Engineer: A tryptophan stands out among the strands of this site, on a single-stranded DNA-binding protein from Cyanophyceae. The target sequence, possibly just one domain, is: MNNVMIIGHLGGDPEVKYFESGACTSRMLVYLNERYMKNGERQESTHRIPVEVWGKSAEYVANYLRQGSHVAVMGSLTEARWTDQATGENRSRLMVKALRVDNLTPKAGDQANDDNDGYEDEEF

The starting nanobody, numbered sequentially along its chain, is: QVQLVESGGGLAKPGGSLRLSCVATGTLLSKYDAGWYRQAPGKDRELVAEILVIGTTLYADSVKGRFTISRDDAKNAVYLQMSDLKSEDTAVYYCNIIDPFAEMFSGSRVEYWGQGTRVTVSS

The two are predicted to dock like this:
Amino acid sequence: MNNVMIIGHLGGDPEVKYFESGACTSRMLVYLNERYMKNGERQESTHRIPVEVWGKSAEYVANYLRQGSHVAVMGSLTEARWTDQATGENRSRLMVKALRVDNLTPKAGDQANDDNDGYEDEEF
Amino acid sequence: QVQLVESGGGLAKPGGSLRLSCVATGTLLSKYDAGWYRQAPGKDRELVAEILVIGTTLYADSVKGRFTISRDDAKNAVYLQMSDLKSEDTAVYYCNIIDPFAEMFSGSRVEYWGQGTRVTVSS
């Protein structure tokens, strides 16, 4: 079983790439905020999660999501590998290969639906 | 072509305040994680404060409650408001930006530094 579900905000516009094969991918950074208590004080940490999506979802992401978009991502962990251009070293990093990306950003004018309790944190 | 220009350093008395500014040209600061670092004579450069692209701020323990980092995307600038200054805050302060996308997806670290602005706190 390899399942990841995250909710967060895009740190920048998605980057789309088209390959000669006709394949399409989009990459985005999803920022996750985590709030917790330490020694009686509220703390906050932020995690940057690299996400890659392929196919029609990649086109959707590239066309409709922007820096600051609120998203839900469902997918799996994968290992991305590359060679560091500056040093020549082989590098690797875990990332999310998205199967689904939902846009949770409220539309302008939908205040009645999202004018909830003034509650801002997302449950972890 | 990306340039960061710091200003606002100078002399201050203990307990005083200074406001550092960092203005970027050649890029939009809104796409970078930004920060202030400092280096005292004979010491390593250390992180003072950071403001992420989503607005989250991080502070070194030594400056928490005294310093505030902020950004103004319309002015393409990052600021460090320093209050309750101490002699230990004497250093050259550097503005830094890092492309978080390049960091997380490529093997290249894309970052830029300003030239530094000196802050001296003495009685």

What kind of evidence do we have?

Analyst: Every structure and outcome is computed, with nothing measured. Each candidate is compared with the incumbent, the best design so far.

Engineer: Take the binder mutations p.Asp33Tyr in CDR1 with p.Phe105Met and p.Ser106Ala in CDR3. Asp33 hydrogen-bonds to target Tyr31 and pairs with Arg48, Phe105 lies against target Arg27, Met28, Leu29 and Pro50, and Ser106 makes a backbone hydrogen bond with target Trp82.

Analyst: The modelled interaction gets much weaker, and no reliable pose emerges. Losing a salt bridge and an aromatic ring together could explain it, but the effects are inseparable.

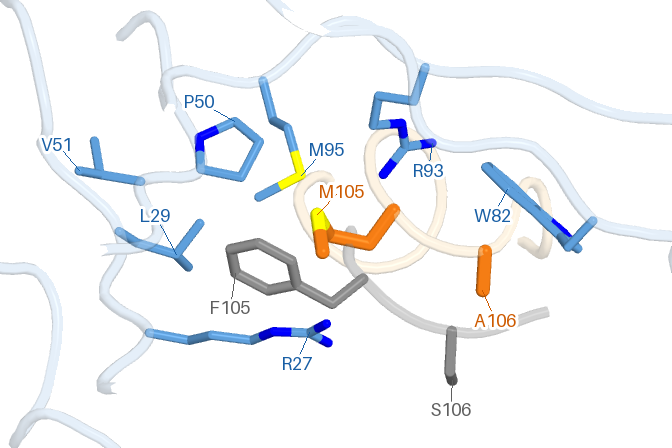
Binder p.Phe105Met and p.Ser106Ala, old side chains gray and new ones orange, with target residues including Arg27, Pro50 and Trp82 in blue. Here and below, any dashes link polar atoms that lie close in one sampled model; the discussion ignores those that don't recur across predictions.

Engineer: What about p.Ile54Val and p.Ala102Arg? Ile54 in CDR2 rests on target Tyr31, while Ala102 in CDR3 has no steady partner.

Analyst: This pair strengthens the modelled interaction and becomes the incumbent. Val54 keeps its contact, and Arg102 forms a salt bridge with target Glu15. That charge pairing plausibly helps, though neither mutation is tested alone.

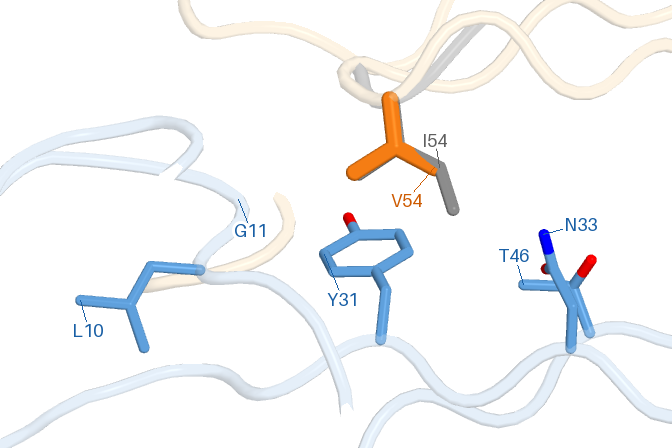
Binder p.Ile54Val near target Gly11, Tyr31 and Thr46.

Engineer: Suppose p.Asp33Tyr comes with p.Pro100Ala. Asp33 holds target Tyr31 and Arg48, and Pro100 in CDR3 touches target Leu29.

Analyst: The modelled interaction is far weaker, with no dependable placement. Both candidates containing Tyr33 fare this way, suggesting that the small acid matters, although each carries other mutations.

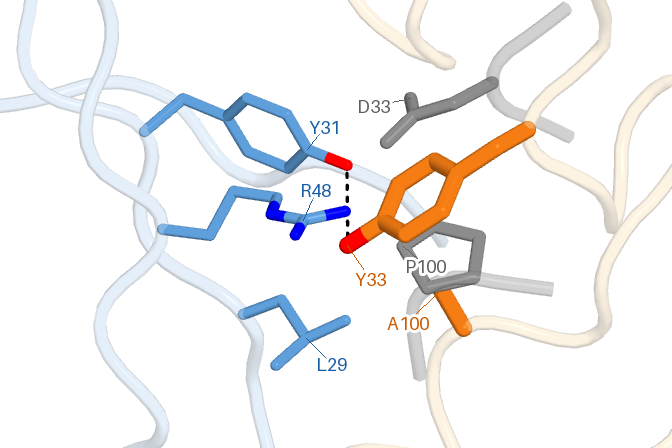
Binder p.Asp33Tyr and p.Pro100Ala with target Leu29, Tyr31 and Arg48.

Engineer: How does p.Phe101Val do alone? That CDR3 ring covers target Glu15, Arg27 and Met28.

Analyst: It weakens the modelled interaction. Valine only grazes target Glu15 and Leu29, and binder Arg102 and Glu103 lose their salt bridges. The ring probably both fills this surface and positions its neighbours.

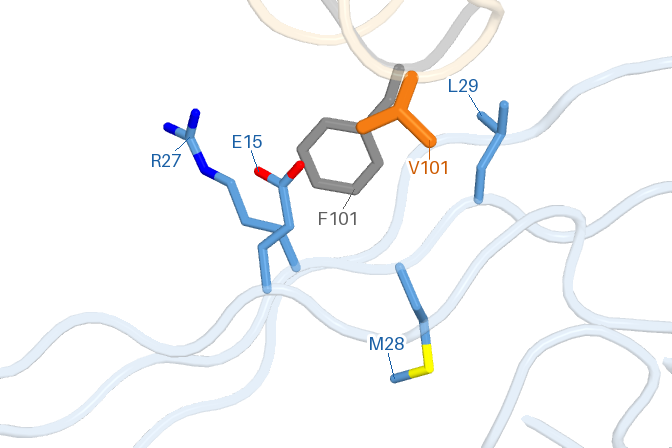
Binder p.Phe101Val with target Glu15, Arg27, Met28 and Leu29.

Engineer: Consider p.Ser30Gln, p.Val53Gln and p.Gly107Lys. Ser30 in CDR1 has a backbone hydrogen bond with target Gln67, Val53 in CDR2 sits against target Gly11 and Tyr31, and Gly107 in CDR3 brushes target Trp82.

Analyst: A much weaker modelled interaction results, and the pose is uncertain. All three side chains grow, so crowding is possible, but there are no trustworthy contacts to confirm it.

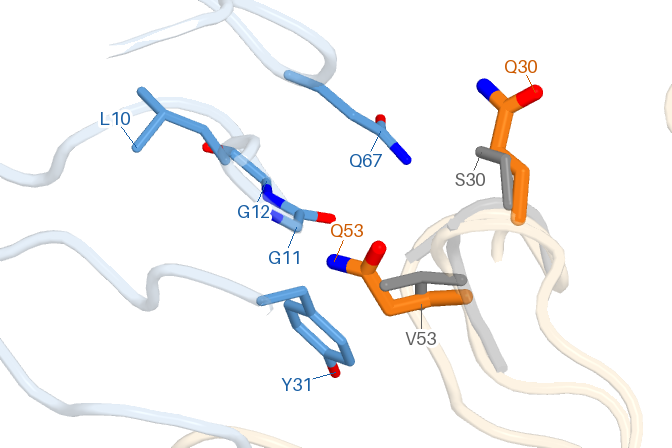
Binder p.Val53Gln and p.Ser30Gln, laid onto the earlier design's pose, near target Gly11, Tyr31 and Gln67.

Engineer: And p.Thr56Ile, p.Phe101Leu and p.Gly107Arg? Thr56 in CDR2 skims target Asn33, Glu44 and Thr46, Phe101 covers target Glu15, Arg27 and Met28, and Gly107 is just within reach of target Trp82.

Analyst: The modelled interaction weakens sharply, again without a credible pose. Removing the ring or replacing a flexible glycine could each contribute.

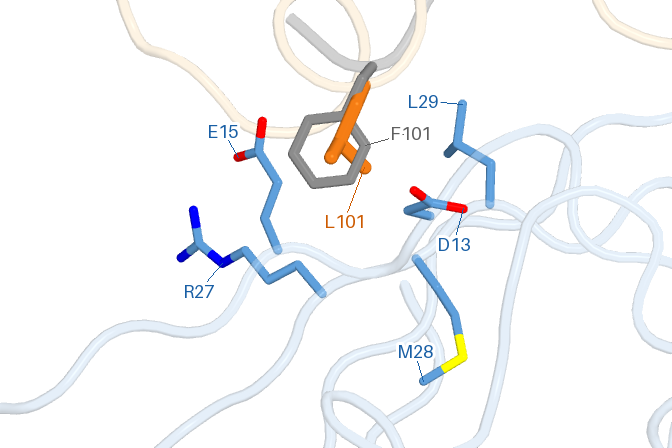
Binder p.Phe101Leu near target Glu15, Arg27 and Met28.

Engineer: What does p.Val53Thr do by itself, where valine meets target Gly11 and Tyr31?

Analyst: The modelled interaction is essentially unchanged, so the incumbent stays. Thr53 hydrogen-bonds to the backbone of target Gly11, and binder Thr56 to target Asn33, but binder Arg102 loses its salt bridge. The gains and losses may cancel.

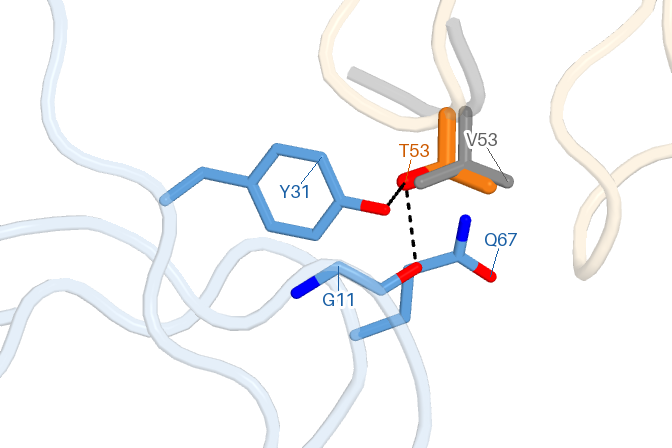
Binder p.Val53Thr with target Gly11, Tyr31 and Gln67.

Engineer: Now p.Arg102Tyr and p.Glu103Asp. These CDR3 residues form salt bridges with target Glu15 and Arg48, respectively.

Analyst: Here the modelled interaction gets weaker. Tyr102 hardly reaches target Glu15, and Asp103 instead makes a backbone hydrogen bond with target Arg93. Giving up both charge pairs is the likely cost.

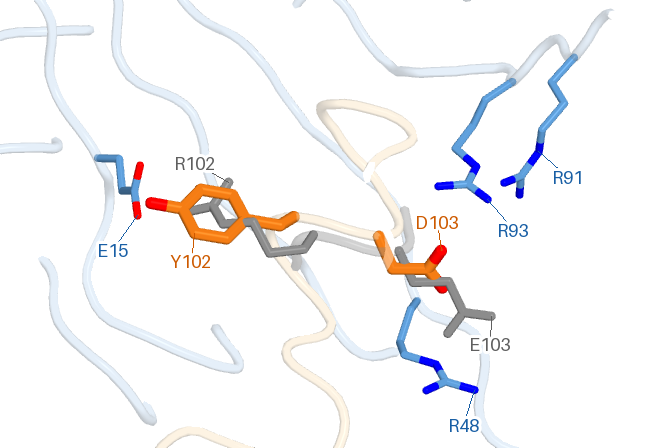
Binder p.Glu103Asp and p.Arg102Tyr near target Glu15, Arg48 and Arg93.

Engineer: What happens with p.Pro100Met, replacing the proline against target Leu29?

Analyst: The modelled interaction gets stronger, and this candidate takes over as incumbent. Met100 lies against target Arg48, whose salt bridge with binder Glu103 gives way to one with binder Glu50. Binder Asp33 also settles against target Tyr31, and Thr56 bonds to target Asn33. Replacing the rigid proline may let the interface rearrange.

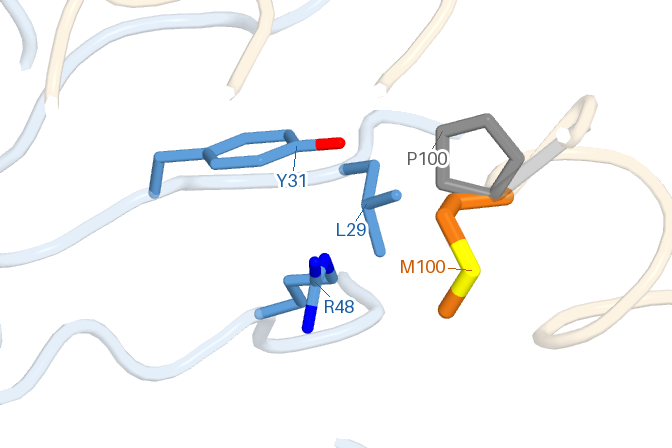
Binder p.Pro100Met with target Leu29, Tyr31 and Arg48.

Engineer: Combine p.Val53Thr, p.Met100Ala and p.Ser106Thr. Val53 contacts target Gly11 and Tyr31, Met100 leans on target Arg48, and Ser106 now only brushes target Trp82.

Analyst: The modelled interaction holds about level, and none is kept. Ala100 makes only light contact and binder Glu50 loses its salt bridge, while Thr53 bonds to target Gly11 and Gln67, perhaps compensating. Alanine at 100 is tolerated here, adding to the suspicion on Tyr33 earlier.

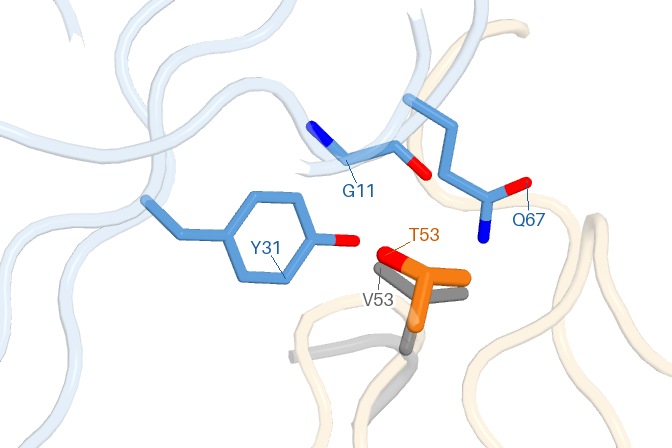
Binder p.Val53Thr beside target Gly11, Tyr31 and Gln67.

Engineer: How about p.Ser30Asp, p.Phe101Tyr and p.Gly107Val? Ser30 bonds through the backbone with target Gln67, Phe101 spans target Glu15, Arg27 and Met28, and Gly107 grazes target Trp82.

Analyst: They leave the modelled interaction much weaker. Yet Asp30 retains its bond, Tyr101 hydrogen-bonds to target Glu15, and Val107 rests on target Trp82. Binder Phe105 slips off target Val51, but the contacts hardly explain so large a drop.

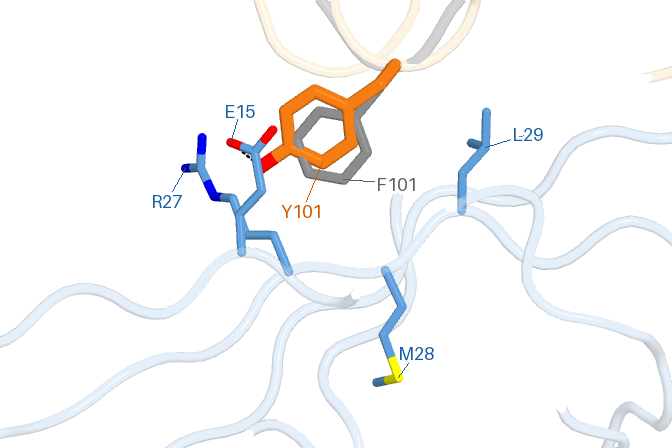
Binder p.Phe101Tyr with target Glu15, Arg27, Met28 and Leu29.

Engineer: And p.Glu103Leu? In this incumbent, Glu103 makes only glancing contact with target Arg93.

Analyst: There is no real change in the modelled interaction, and the incumbent remains. Leucine is equally peripheral, though binder Thr56 loses its bond to target Asn33. With its salt bridge already gone, the acid appears dispensable.

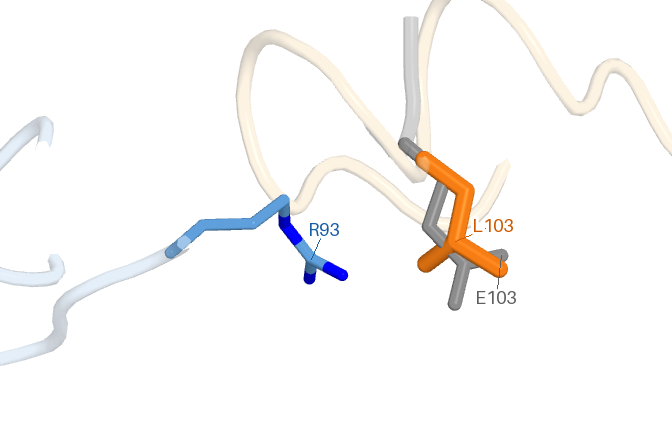
Binder p.Glu103Leu near target Arg93.

Engineer: Take p.Val53Thr with p.Leu58His and p.Ser108Glu. Val53 sits on target Gly11 and Tyr31, while Leu58 in CDR2 and Ser108 in CDR3 lack steady contacts.

Analyst: A stronger modelled interaction makes this the incumbent. His58 lies along target Glu44 and Ser45 and hydrogen-bonds to Thr46. Thr53 bonds to target Gly11 and Gln67, and Glu108 stays unengaged. Binder Val54 gains target His9 and Ser106 regains its bond to Trp82, while binder Glu50 loses its salt bridge. Since Thr53 alone was neutral, His58 is the likeliest contributor, though it is not isolated.

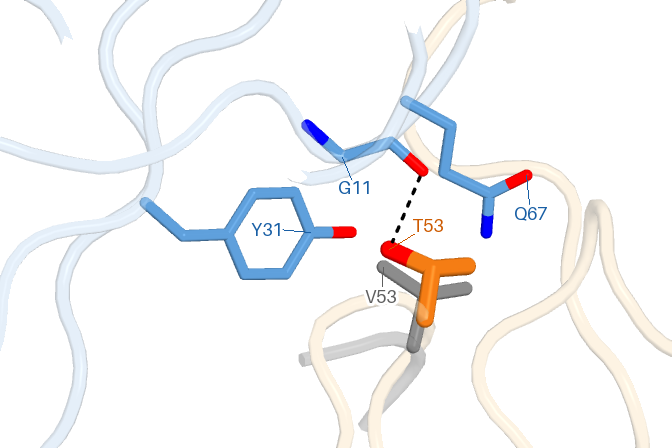
Binder p.Val53Thr among target Gly11, Tyr31 and Gln67.

Engineer: What of p.Ser30Arg, p.Ala34Ser and p.Ile98Glu? Ser30 has its backbone bond with target Gln67, and neither Ala34 in CDR1 nor Ile98 in CDR3 steadily touches the target.

Analyst: The modelled interaction stays much the same, so these are left behind. Arg30 adds a salt bridge with target Asp13 and further bonding to Gln67, and the other two remain out of contact. Binder Ser106 loses its bond to target Trp82, possibly offsetting the gain.

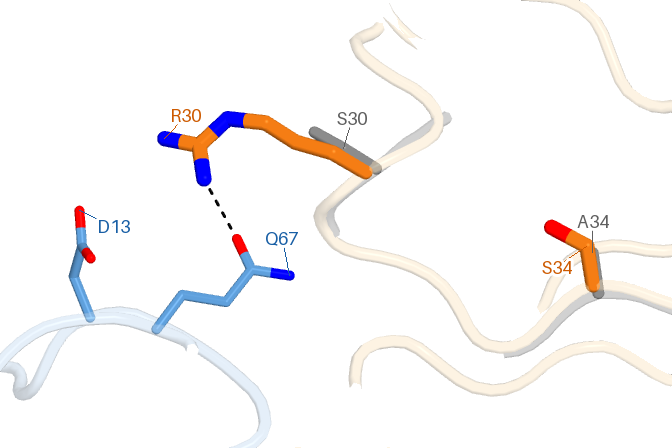
Binder p.Ser30Arg and p.Ala34Ser with target Asp13 and Gln67.

Engineer: Does p.Ser106Arg matter, given the serine's backbone bond with target Trp82?

Analyst: It leaves the modelled interaction roughly as it was, and the incumbent stands. Arg106 pairs with target Glu15 while binder Arg102 lets go, apparently just exchanging one partner for another.

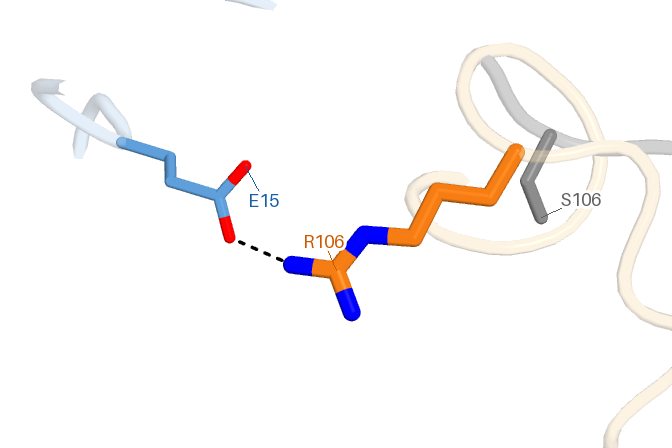
Binder p.Ser106Arg with target Glu15.

Engineer: And p.Phe101Asp, at the ring over target Glu15, Arg27 and Met28?

Analyst: The modelled interaction becomes weaker. Asp101 only skims target Leu29, and binder Arg102 loses its salt bridge. As with valine, a small side chain probably cannot cover this patch, and target Glu15 may also repel the acid.

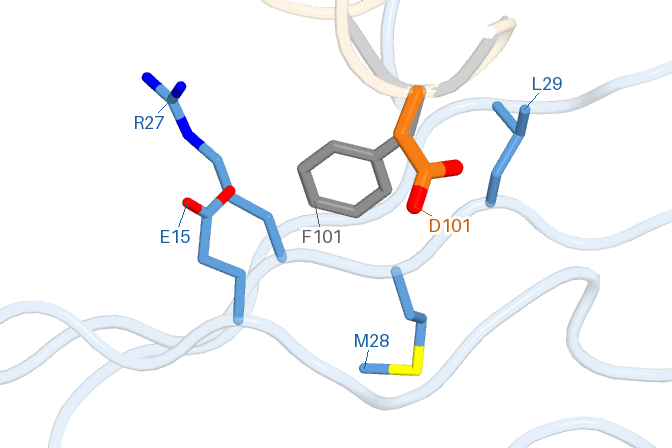
Binder p.Phe101Asp with target Glu15, Arg27, Met28 and Leu29.

Engineer: Which design comes out best overall?

Analyst: The one carrying p.Val53Thr, p.Ile54Val, p.Leu58His, p.Pro100Met, p.Ala102Arg and p.Ser108Glu. Its modelled interaction is far stronger than the starting design's, and its predicted interface is confident. Its sequence is: QVQLVESGGGLAKPGGSLRLSCVATGTLLSKYDAGWYRQAPGKDRELVAEILTVGTTHYADSVKGRFTISRDDAKNAVYLQMSDLKSEDTAVYYCNIIDMFREMFSGERVEYWGQGTRVTVSS

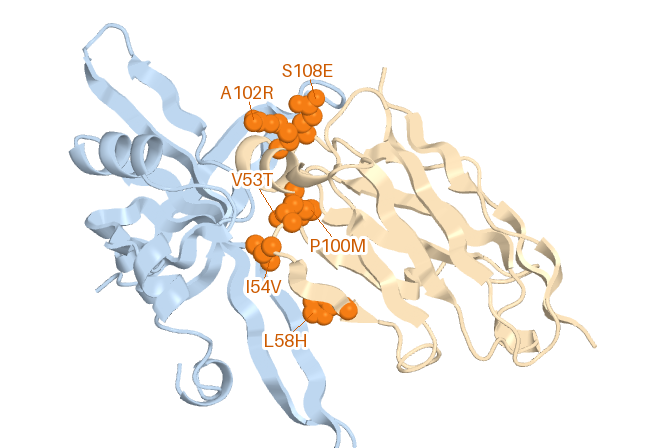
The whole final complex, target pale blue and binder pale orange, with side chains that differ from the start as orange spheres.

Engineer: So what does this target want from a binder?

Analyst: The predictions favor large hydrophobic CDR3 side chains across its strands: Phe101 over target Glu15, Arg27 and Met28, Met104 against target Leu29, Pro50 and Arg93, and Phe105 reaching target Pro50, Val51 and Met95. Phe101 has the most direct support, while Met104 is never varied. Methionine at 100, against target Arg48, is preferred to proline.

Around that core, they favor complementary charges, with binder Asp33 facing target Arg48 and an arginine facing target Glu15. In CDR2, Leu52 and Val54 cover target Tyr31, compact Thr53 fits against target Gly11, and polar His58 reaches target Thr46.

They argue against shrinking binder Phe101 and, less certainly because those mutations come in groups, against tyrosine at 33 or replacing Gly107. Extra polar contacts offer little predicted gain when they displace existing ones.